The starting design was a 75-residue, three-helix minibinder set against the aminoacyl-tRNA hydrolase of Menderavirus.

Target sequence: MKLYTIINSRQPGMLGGVQAGHAIAEMTFHYAQNDWVKDFFMFGQGPFVFLKGPNTHEKMQELFLQIADLIEPLEIPIHGFFEPDLNNTMTAISFIVPTPQELDVKPIHDLFAILDTFHTAR

Starting binder sequence: SRLERLAEELAQALADIFQETLDGSATAEEVSERMMGVPDEYARRAAFKSDDEEIDFMYEVVERLAAKAAERARQ

The two are predicted to dock like this:
């Protein structure tokens, strides 16, 4: 399993890491009872990946919905962080997913095809 | 280092909140209120000098959080 965080790339500098931190923490706490979340943190210890996402609120929301359409039917939660100080701009998206080798289904393959189009933040 | 110490402190705080959520001793609303300030407080103490430093710090925090959660699960 991998933990992905997609950071709004309009927020260079110090905001990117803190936005990722908020998204990860809120996803973890909101969905602490979800089996995928528990398995990742308590038993899996898989990779953490920070990606540079789109640079607008609208494109981040579009990406959120695109990913949610793929993974929510699999009961995999996704969380978006909206920064109040930036007019509730979506600044980060976080989710935990199995790899295509762990779950060989089309929605997971389609998800990774999308994720592979983004560069890592580091 | 200073940043490693702060990452350990933040990871410990997050791991404690995560455990309270799992145990049912804290509601989602109570956790959300506590989380409003926790990452921001550590970001202020860290006084990051660059984007790379901030991102590296958060990688470290998440790695430490996962390790703590796994250790607790084995106990």
């Amino acid at each position: 399993m991998k933990l992905y965080t997609i950071i709004n790339s309009r927020q260079p500098g110090m905001l990117g890491g803190v936005q990722a931190g908020h998204a990860i923490a809120e996803m973890t706490f909101h969905y602490a009872q979800n089996d995928w979340v528990k398995d990742f943190f308590m038993f899996g210890q898989g990779p953490f990946v920070f990606l540079k996402g789109p640079n607008t609120h609208e494109k981040m929301q579009e990406l959120f919905l695109q990913i949610a359409d793929l993974i929510e039917p699999l009961e995999i939660p996704i969380h978006g962080f909206f920064e109040p100080d930036l007019n509730n701009t979506m600044t980060a998206i976080s989710f935990i997913v199995p790899t295509p080798q762990e779950l060989d289904v089309k929605p997971i393959h389609d998800l990774f095809a999308i994720l592979d189009t983004f560069h890592t933040a580091r | 280092s200073r940043l490693e110490r702060l990452a350990e402190e933040l990871a410990q705080a997050l791991a404690d909140i995560f455990q309270e959520t799992l145990d049912g001793s804290a509601t989602a609303e109570e956790v959300s209120e506590r989380m409003m300030g926790v990452p921001d407080e550590y970001a202020r103490r860290a006084a990051f000098k660059s984007d790379d430093e901030e991102i590296d710090f958060m990688y470290e925090v998440v790695e430490r959080l996962a390790a703590k959660a796994a250790e607790r699960a084995r106990q």

The binder's first two helices gathered around target F29, with helix 2 also reaching target H22. Helix 3 ran from target L15 and R122, across F50 and F48, to F41 and M42. The structures and every verdict on binding came from a computational assessment of the interface, not from measurement. Each candidate carried one or two swaps in the working design, the best binder up to that point.

The first candidate modeled was E54F/A73V, and it appeared to impair binding severely. Binder E54, early in helix 3, had hydrogen-bonded to the backbone of target G17 and V18, while A73, at the far end, touched target M42. The variant could not be placed reliably. Either larger side chain may have crowded the interface.

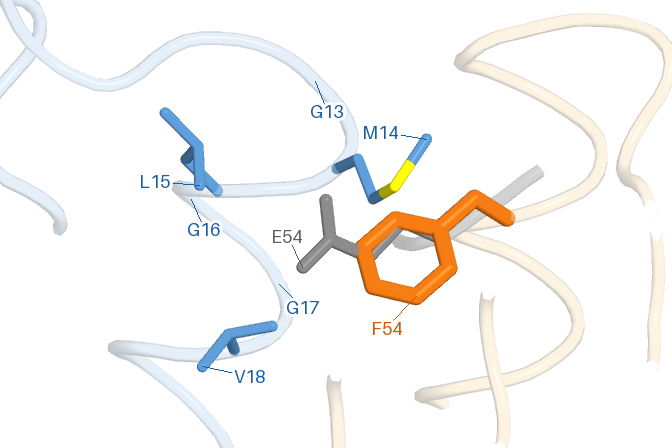
E54F beside target L15, G17 and V18, with the old side chain in gray, the new one in orange and the target residues in blue. Dashes in these pictures mark polar contacts in a single prediction; some don't hold up in repeat predictions, and the text doesn't count them.

As a variant of the working design, A66V was a weaker predicted binder. Binder A66 in helix 3 had rested against target F41 and F48, and with valine no dependable pose emerged. A branched side chain may fit poorly where the helix passes so close to two rings.

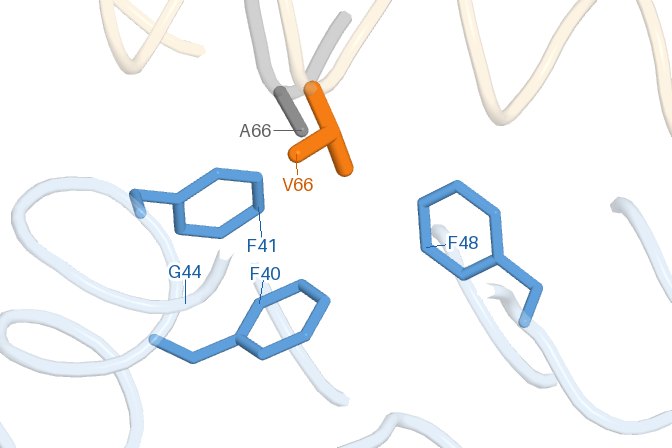
A66V with target F41 and F48.

Between the working design and the Y59Q variant, neither was predicted to bind better. On helix 3, glutamine kept the tyrosine's packing against target F50 but lost its hydrogen bond to that residue's backbone and its contact with target F48. A new hydrogen bond to target R122 may have compensated.

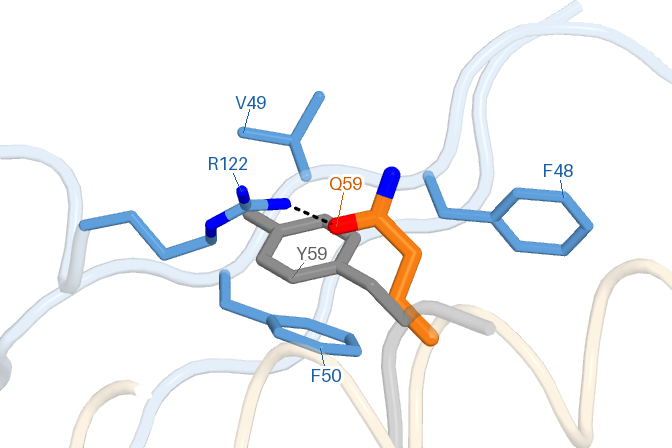
Y59Q with target F48, F50 and R122.

The computed effect of Y59R was favorable for binding, and the swap was kept. Arginine also lay against target F50, but hydrogen-bonded to the backbone of R122. Because R122 ends the target chain, a positive side chain might suit its terminal carboxylate, although the contacts do not establish why the design improved.

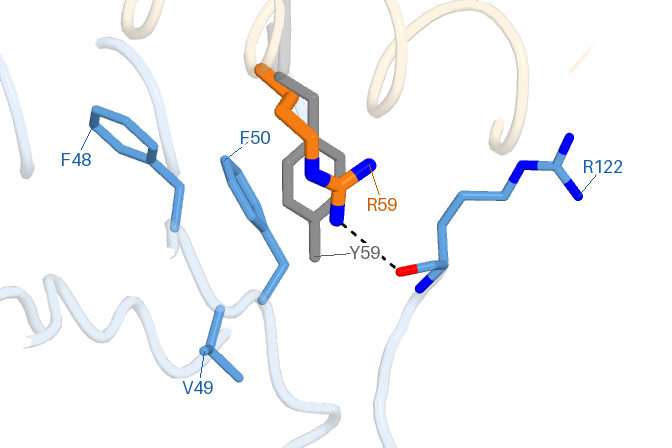
Y59R with target F48, F50 and R122.

When F18V/D56Y was evaluated, it was predicted to bind far more weakly than the working design. Binder F18 in helix 1 had nestled among target T28, F29, A32 and F41, and D56 in helix 3 had formed a salt bridge with target R122. The swaps removed both the ring and the charge, and no reliable pose remained to suggest which mattered.

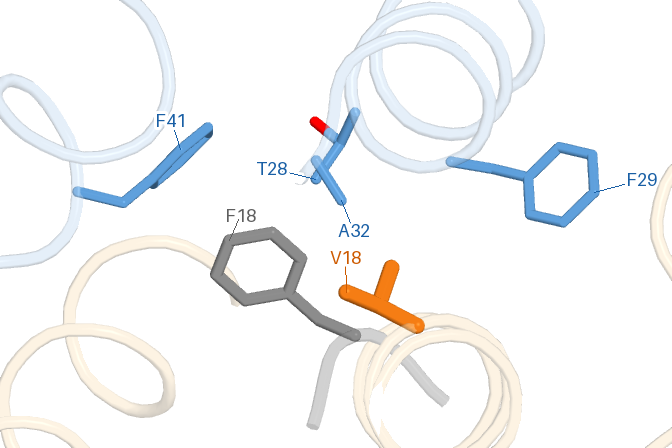
F18V among target T28, F29, A32 and F41.

Next to be modeled was E54A/A70R, which appeared to enhance binding greatly. Binder A54 gave up the glutamate's hydrogen bonds but still touched target L15. Farther along helix 3, R70 stayed against target M42 and Q45 and bonded to the backbone of G44, replacing a backbone bond to F41. Binder F18, T21 and A43 also gained contacts. Arginine's reach and alanine's small size and helical preference could each have helped, and both swaps were carried forward.

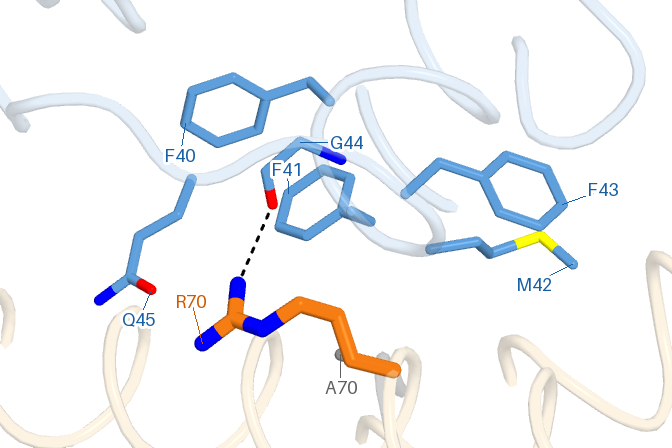
A70R near target F41, M42, G44 and Q45.

Made in this new working design, F18R was expected to be about equally effective. Arginine retained contact with target F41 but not T28, A32 or M42, while binder R70 gained a bond to the F41 backbone. The ring was apparently replaceable, perhaps because arginine's long stem supplies some nonpolar surface. F18 stayed.

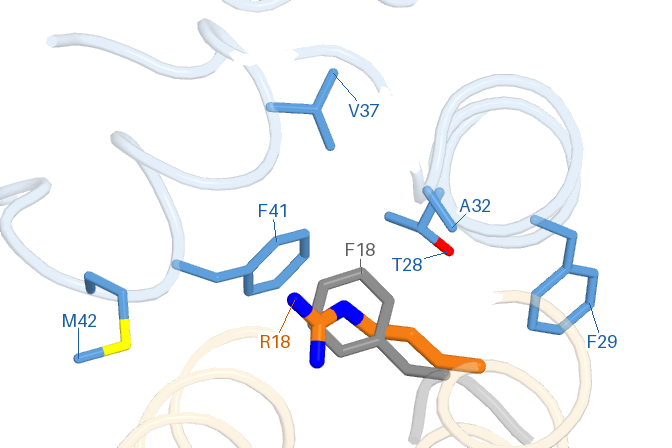
F18R among target T28, A32, F41 and M42.

Of the working design and the V31F variant, the better predicted binder was the working design. Both side chains, on helix 2, touched target F29, but in the variant binder F18 lost contact with target M42. The extra bulk found no new partner and may have disturbed neighboring packing.

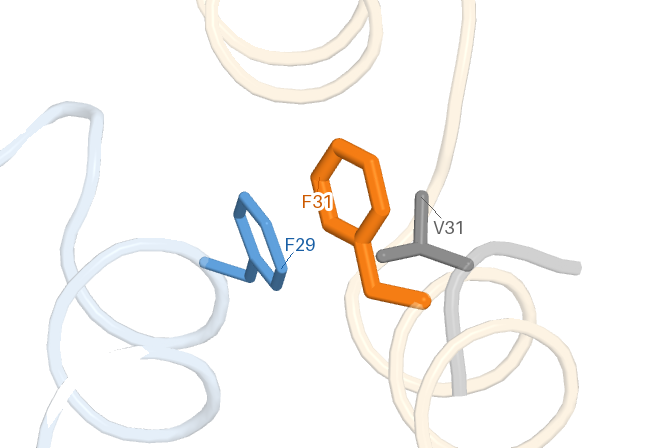
V31F beside target F29.

For F48M/R70W, the computed effect on binding was strongly unfavorable. The binder's own F48, in a loop, had covered target L15 and V18, which methionine only grazed. Tryptophan at binder position 70 met target M42 and F43 but lost the bond to G44, and binder D51 lost its bond to the target G17 backbone. Damage at either end of the interface could have been responsible.

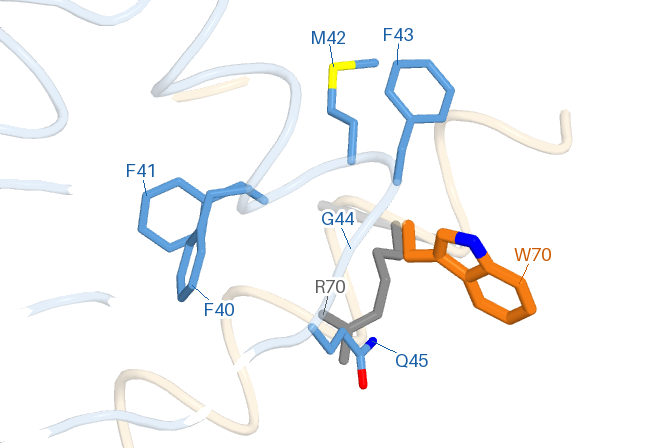
R70W, from F48M/R70W, near target M42, F43 and G44.

Evaluation of A43V/R70W likewise predicted much weaker binding. Binder A43 in helix 2 had touched target V18 and R70 had bonded to target G44, but the variant gave no trustworthy pose. Two poor candidates sharing R70W cast suspicion on tryptophan, though that swap was never tested alone.

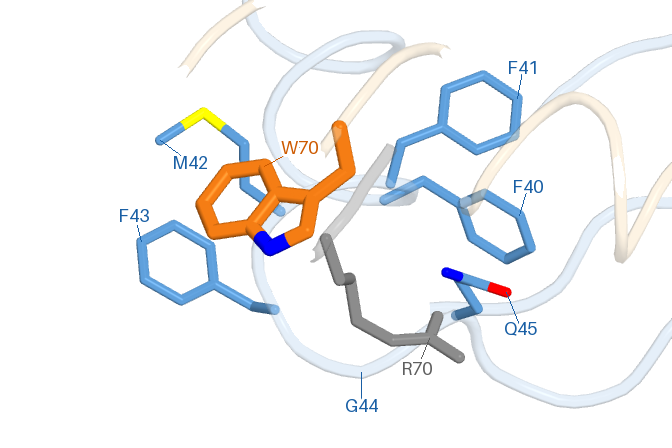
R70W, from A43V/R70W, near target M42, G44 and Q45.

Modeling L22Y appeared to leave binding essentially unaffected, and leucine was retained. On helix 1, tyrosine met the same target residues, A32, K38 and M42. The hydrogen bond to target Q33 also survived, as suits a bond made by the binder's backbone.

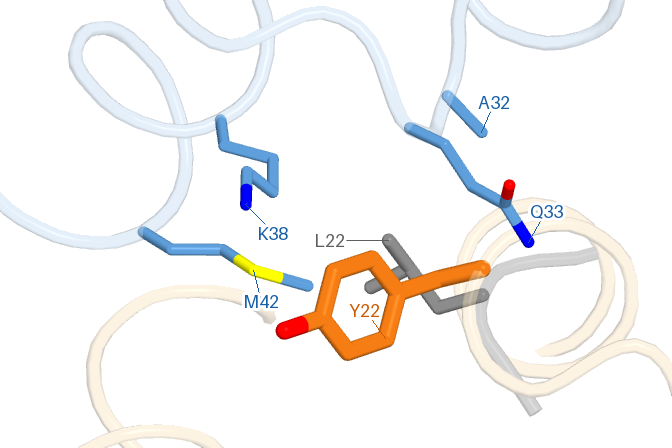
L22Y with target A32, Q33, K38 and M42.

As a variant of the working design, V62F was a far stronger predicted binder, and it took over. Valine, in the middle of helix 3, had reached target I24 and F48. Phenylalanine kept both and extended to target G21 and A25. Such small residues leave a hollow on a helix surface, which the larger hydrophobic side chain probably filled.

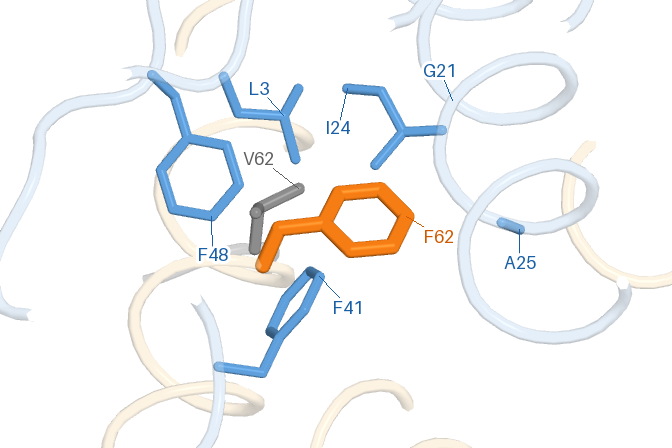
V62F among target G21, I24, A25 and F48.

Between the working design and the D52E variant, the prediction favored neither, so aspartate remained. Both acids, at the start of helix 3, lay against target R122, and the extra methylene brought no new contact.

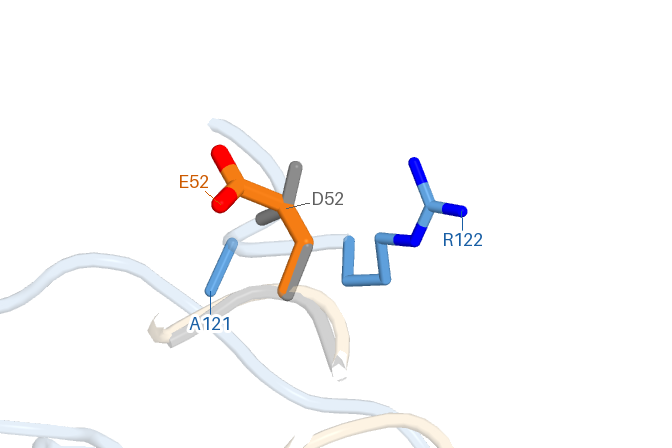
D52E beside target A121 and R122.

The computed effect of R59A was neutral for binding, and the swap was not adopted. Alanine touched target F50 and R122 without the backbone hydrogen bond, and binder D52, I55 and D56 lost packing near the target's terminus. Given the earlier gain from Y59R, the contacts do not explain this tolerance. Arginine's bond was apparently dispensable in this background.

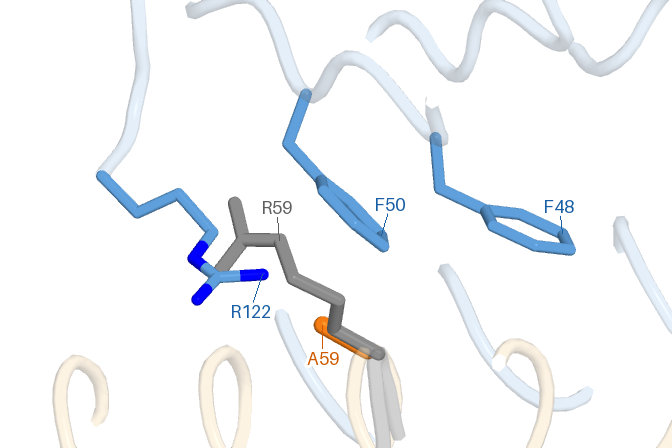
R59A with target F50 and R122.

When evaluated, M58Y was expected to bind about as strongly as the working design. This helix 3 tyrosine kept the methionine's contact with target G21 and added V18, but binder F62 lost G21 and binder R59 lost its bond to target R122. Gains and losses may have canceled, and methionine stayed.

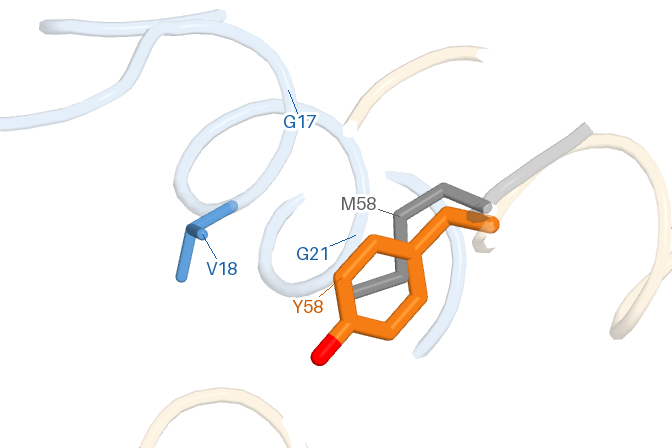
M58Y with target G17, V18 and G21.

The P39H candidate, as modeled, appeared to leave binding about unchanged and was set aside. Proline in helix 2 had touched only target H22. Histidine added target V18 and G21 and a bond to the H22 backbone, while binder M35 and M36 also gained contacts. Binder F18 and V31, however, parted from target M42 and F29 respectively, possibly offsetting the richer local interface.

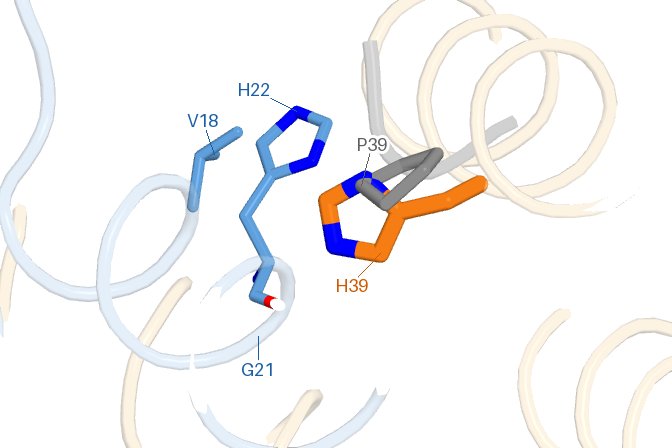
P39H with target V18, G21 and H22.

Compared with the working design, I17G/P39I was a stronger predicted binder, and both swaps were kept. Glycine in helix 1 all but surrendered the isoleucine's contact with target F29, and binder I39 touched target H22 as proline had. Elsewhere, binder T21 reached target F29, L22 regained target A32, and S32 hydrogen-bonded to target H30. Removing a helical proline or trimming position 17 may have let the helices settle differently, but their contributions were not separated.

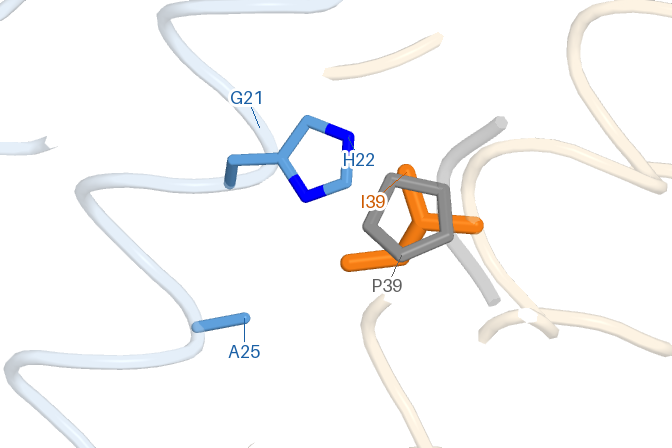
P39I with target G21, H22 and A25.

Of the working design and the S32E/F62L variant, neither was the better predicted binder, and the swaps were left out. Binder E32 in helix 2 still bonded to target H30 and added packing against F29 and E26, at the price of approaching the latter's like charge. Binder L62 held target I24 and F48 but lost G21 and A25. Leucine may have been bulky enough, or the two swaps may have offset each other.

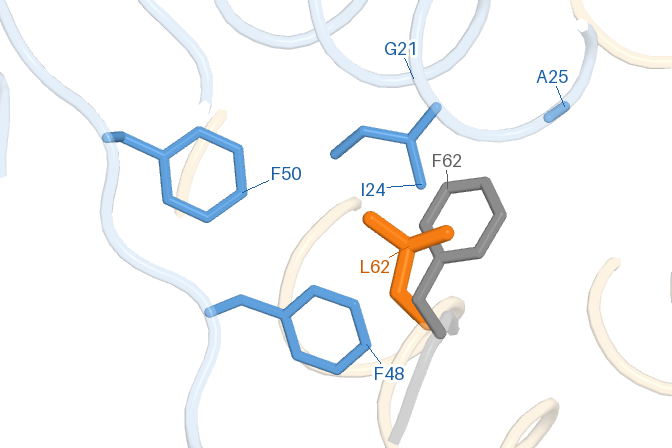
F62L among target G21, I24, A25 and F48.

The best design overall thus carried I17G/P39I/E54A/Y59R/V62F/A70R and was predicted to bind far better than the start, with a confidently modeled interface.

Final binder sequence: SRLERLAEELAQALADGFQETLDGSATAEEVSERMMGVIDEYARRAAFKSDDEAIDFMREVFERLAAKARERARQ

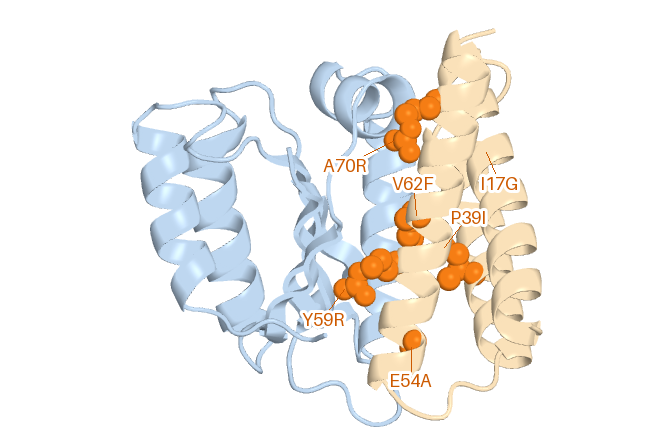
The whole final complex, with the target in pale blue, the binder in pale orange and the side chains that differ from the start as orange spheres.

Against this target, the predictions favor a hydrophobic center bordered by polar contacts. Binder position 62 gave the clearest lesson: it wants a large nonpolar side chain, with phenylalanine best supported, facing target G21, I24, A25 and F48. Nonpolar side chains on helices 1 and 2 cover target F29, and those along helix 3 cover target F41 and M42. Arginine at binder position 70 with alanine at 54 is favored as a pair, as is isoleucine at 39 with glycine at 17. Arginine is preferred to tyrosine at 59, although alanine later served equally well, and positions 18, 22, 52 and 58 each allow some variation.

The predictions argue against extra bulk at binder positions 31 and 66, where valine and alanine already meet target rings. They also disfavor E54F/A73V, F18V/D56Y and both combinations containing R70W, without assigning blame to a single swap. A larger side chain is favored where the target appears to leave room for it and the neighboring packing can largely be preserved.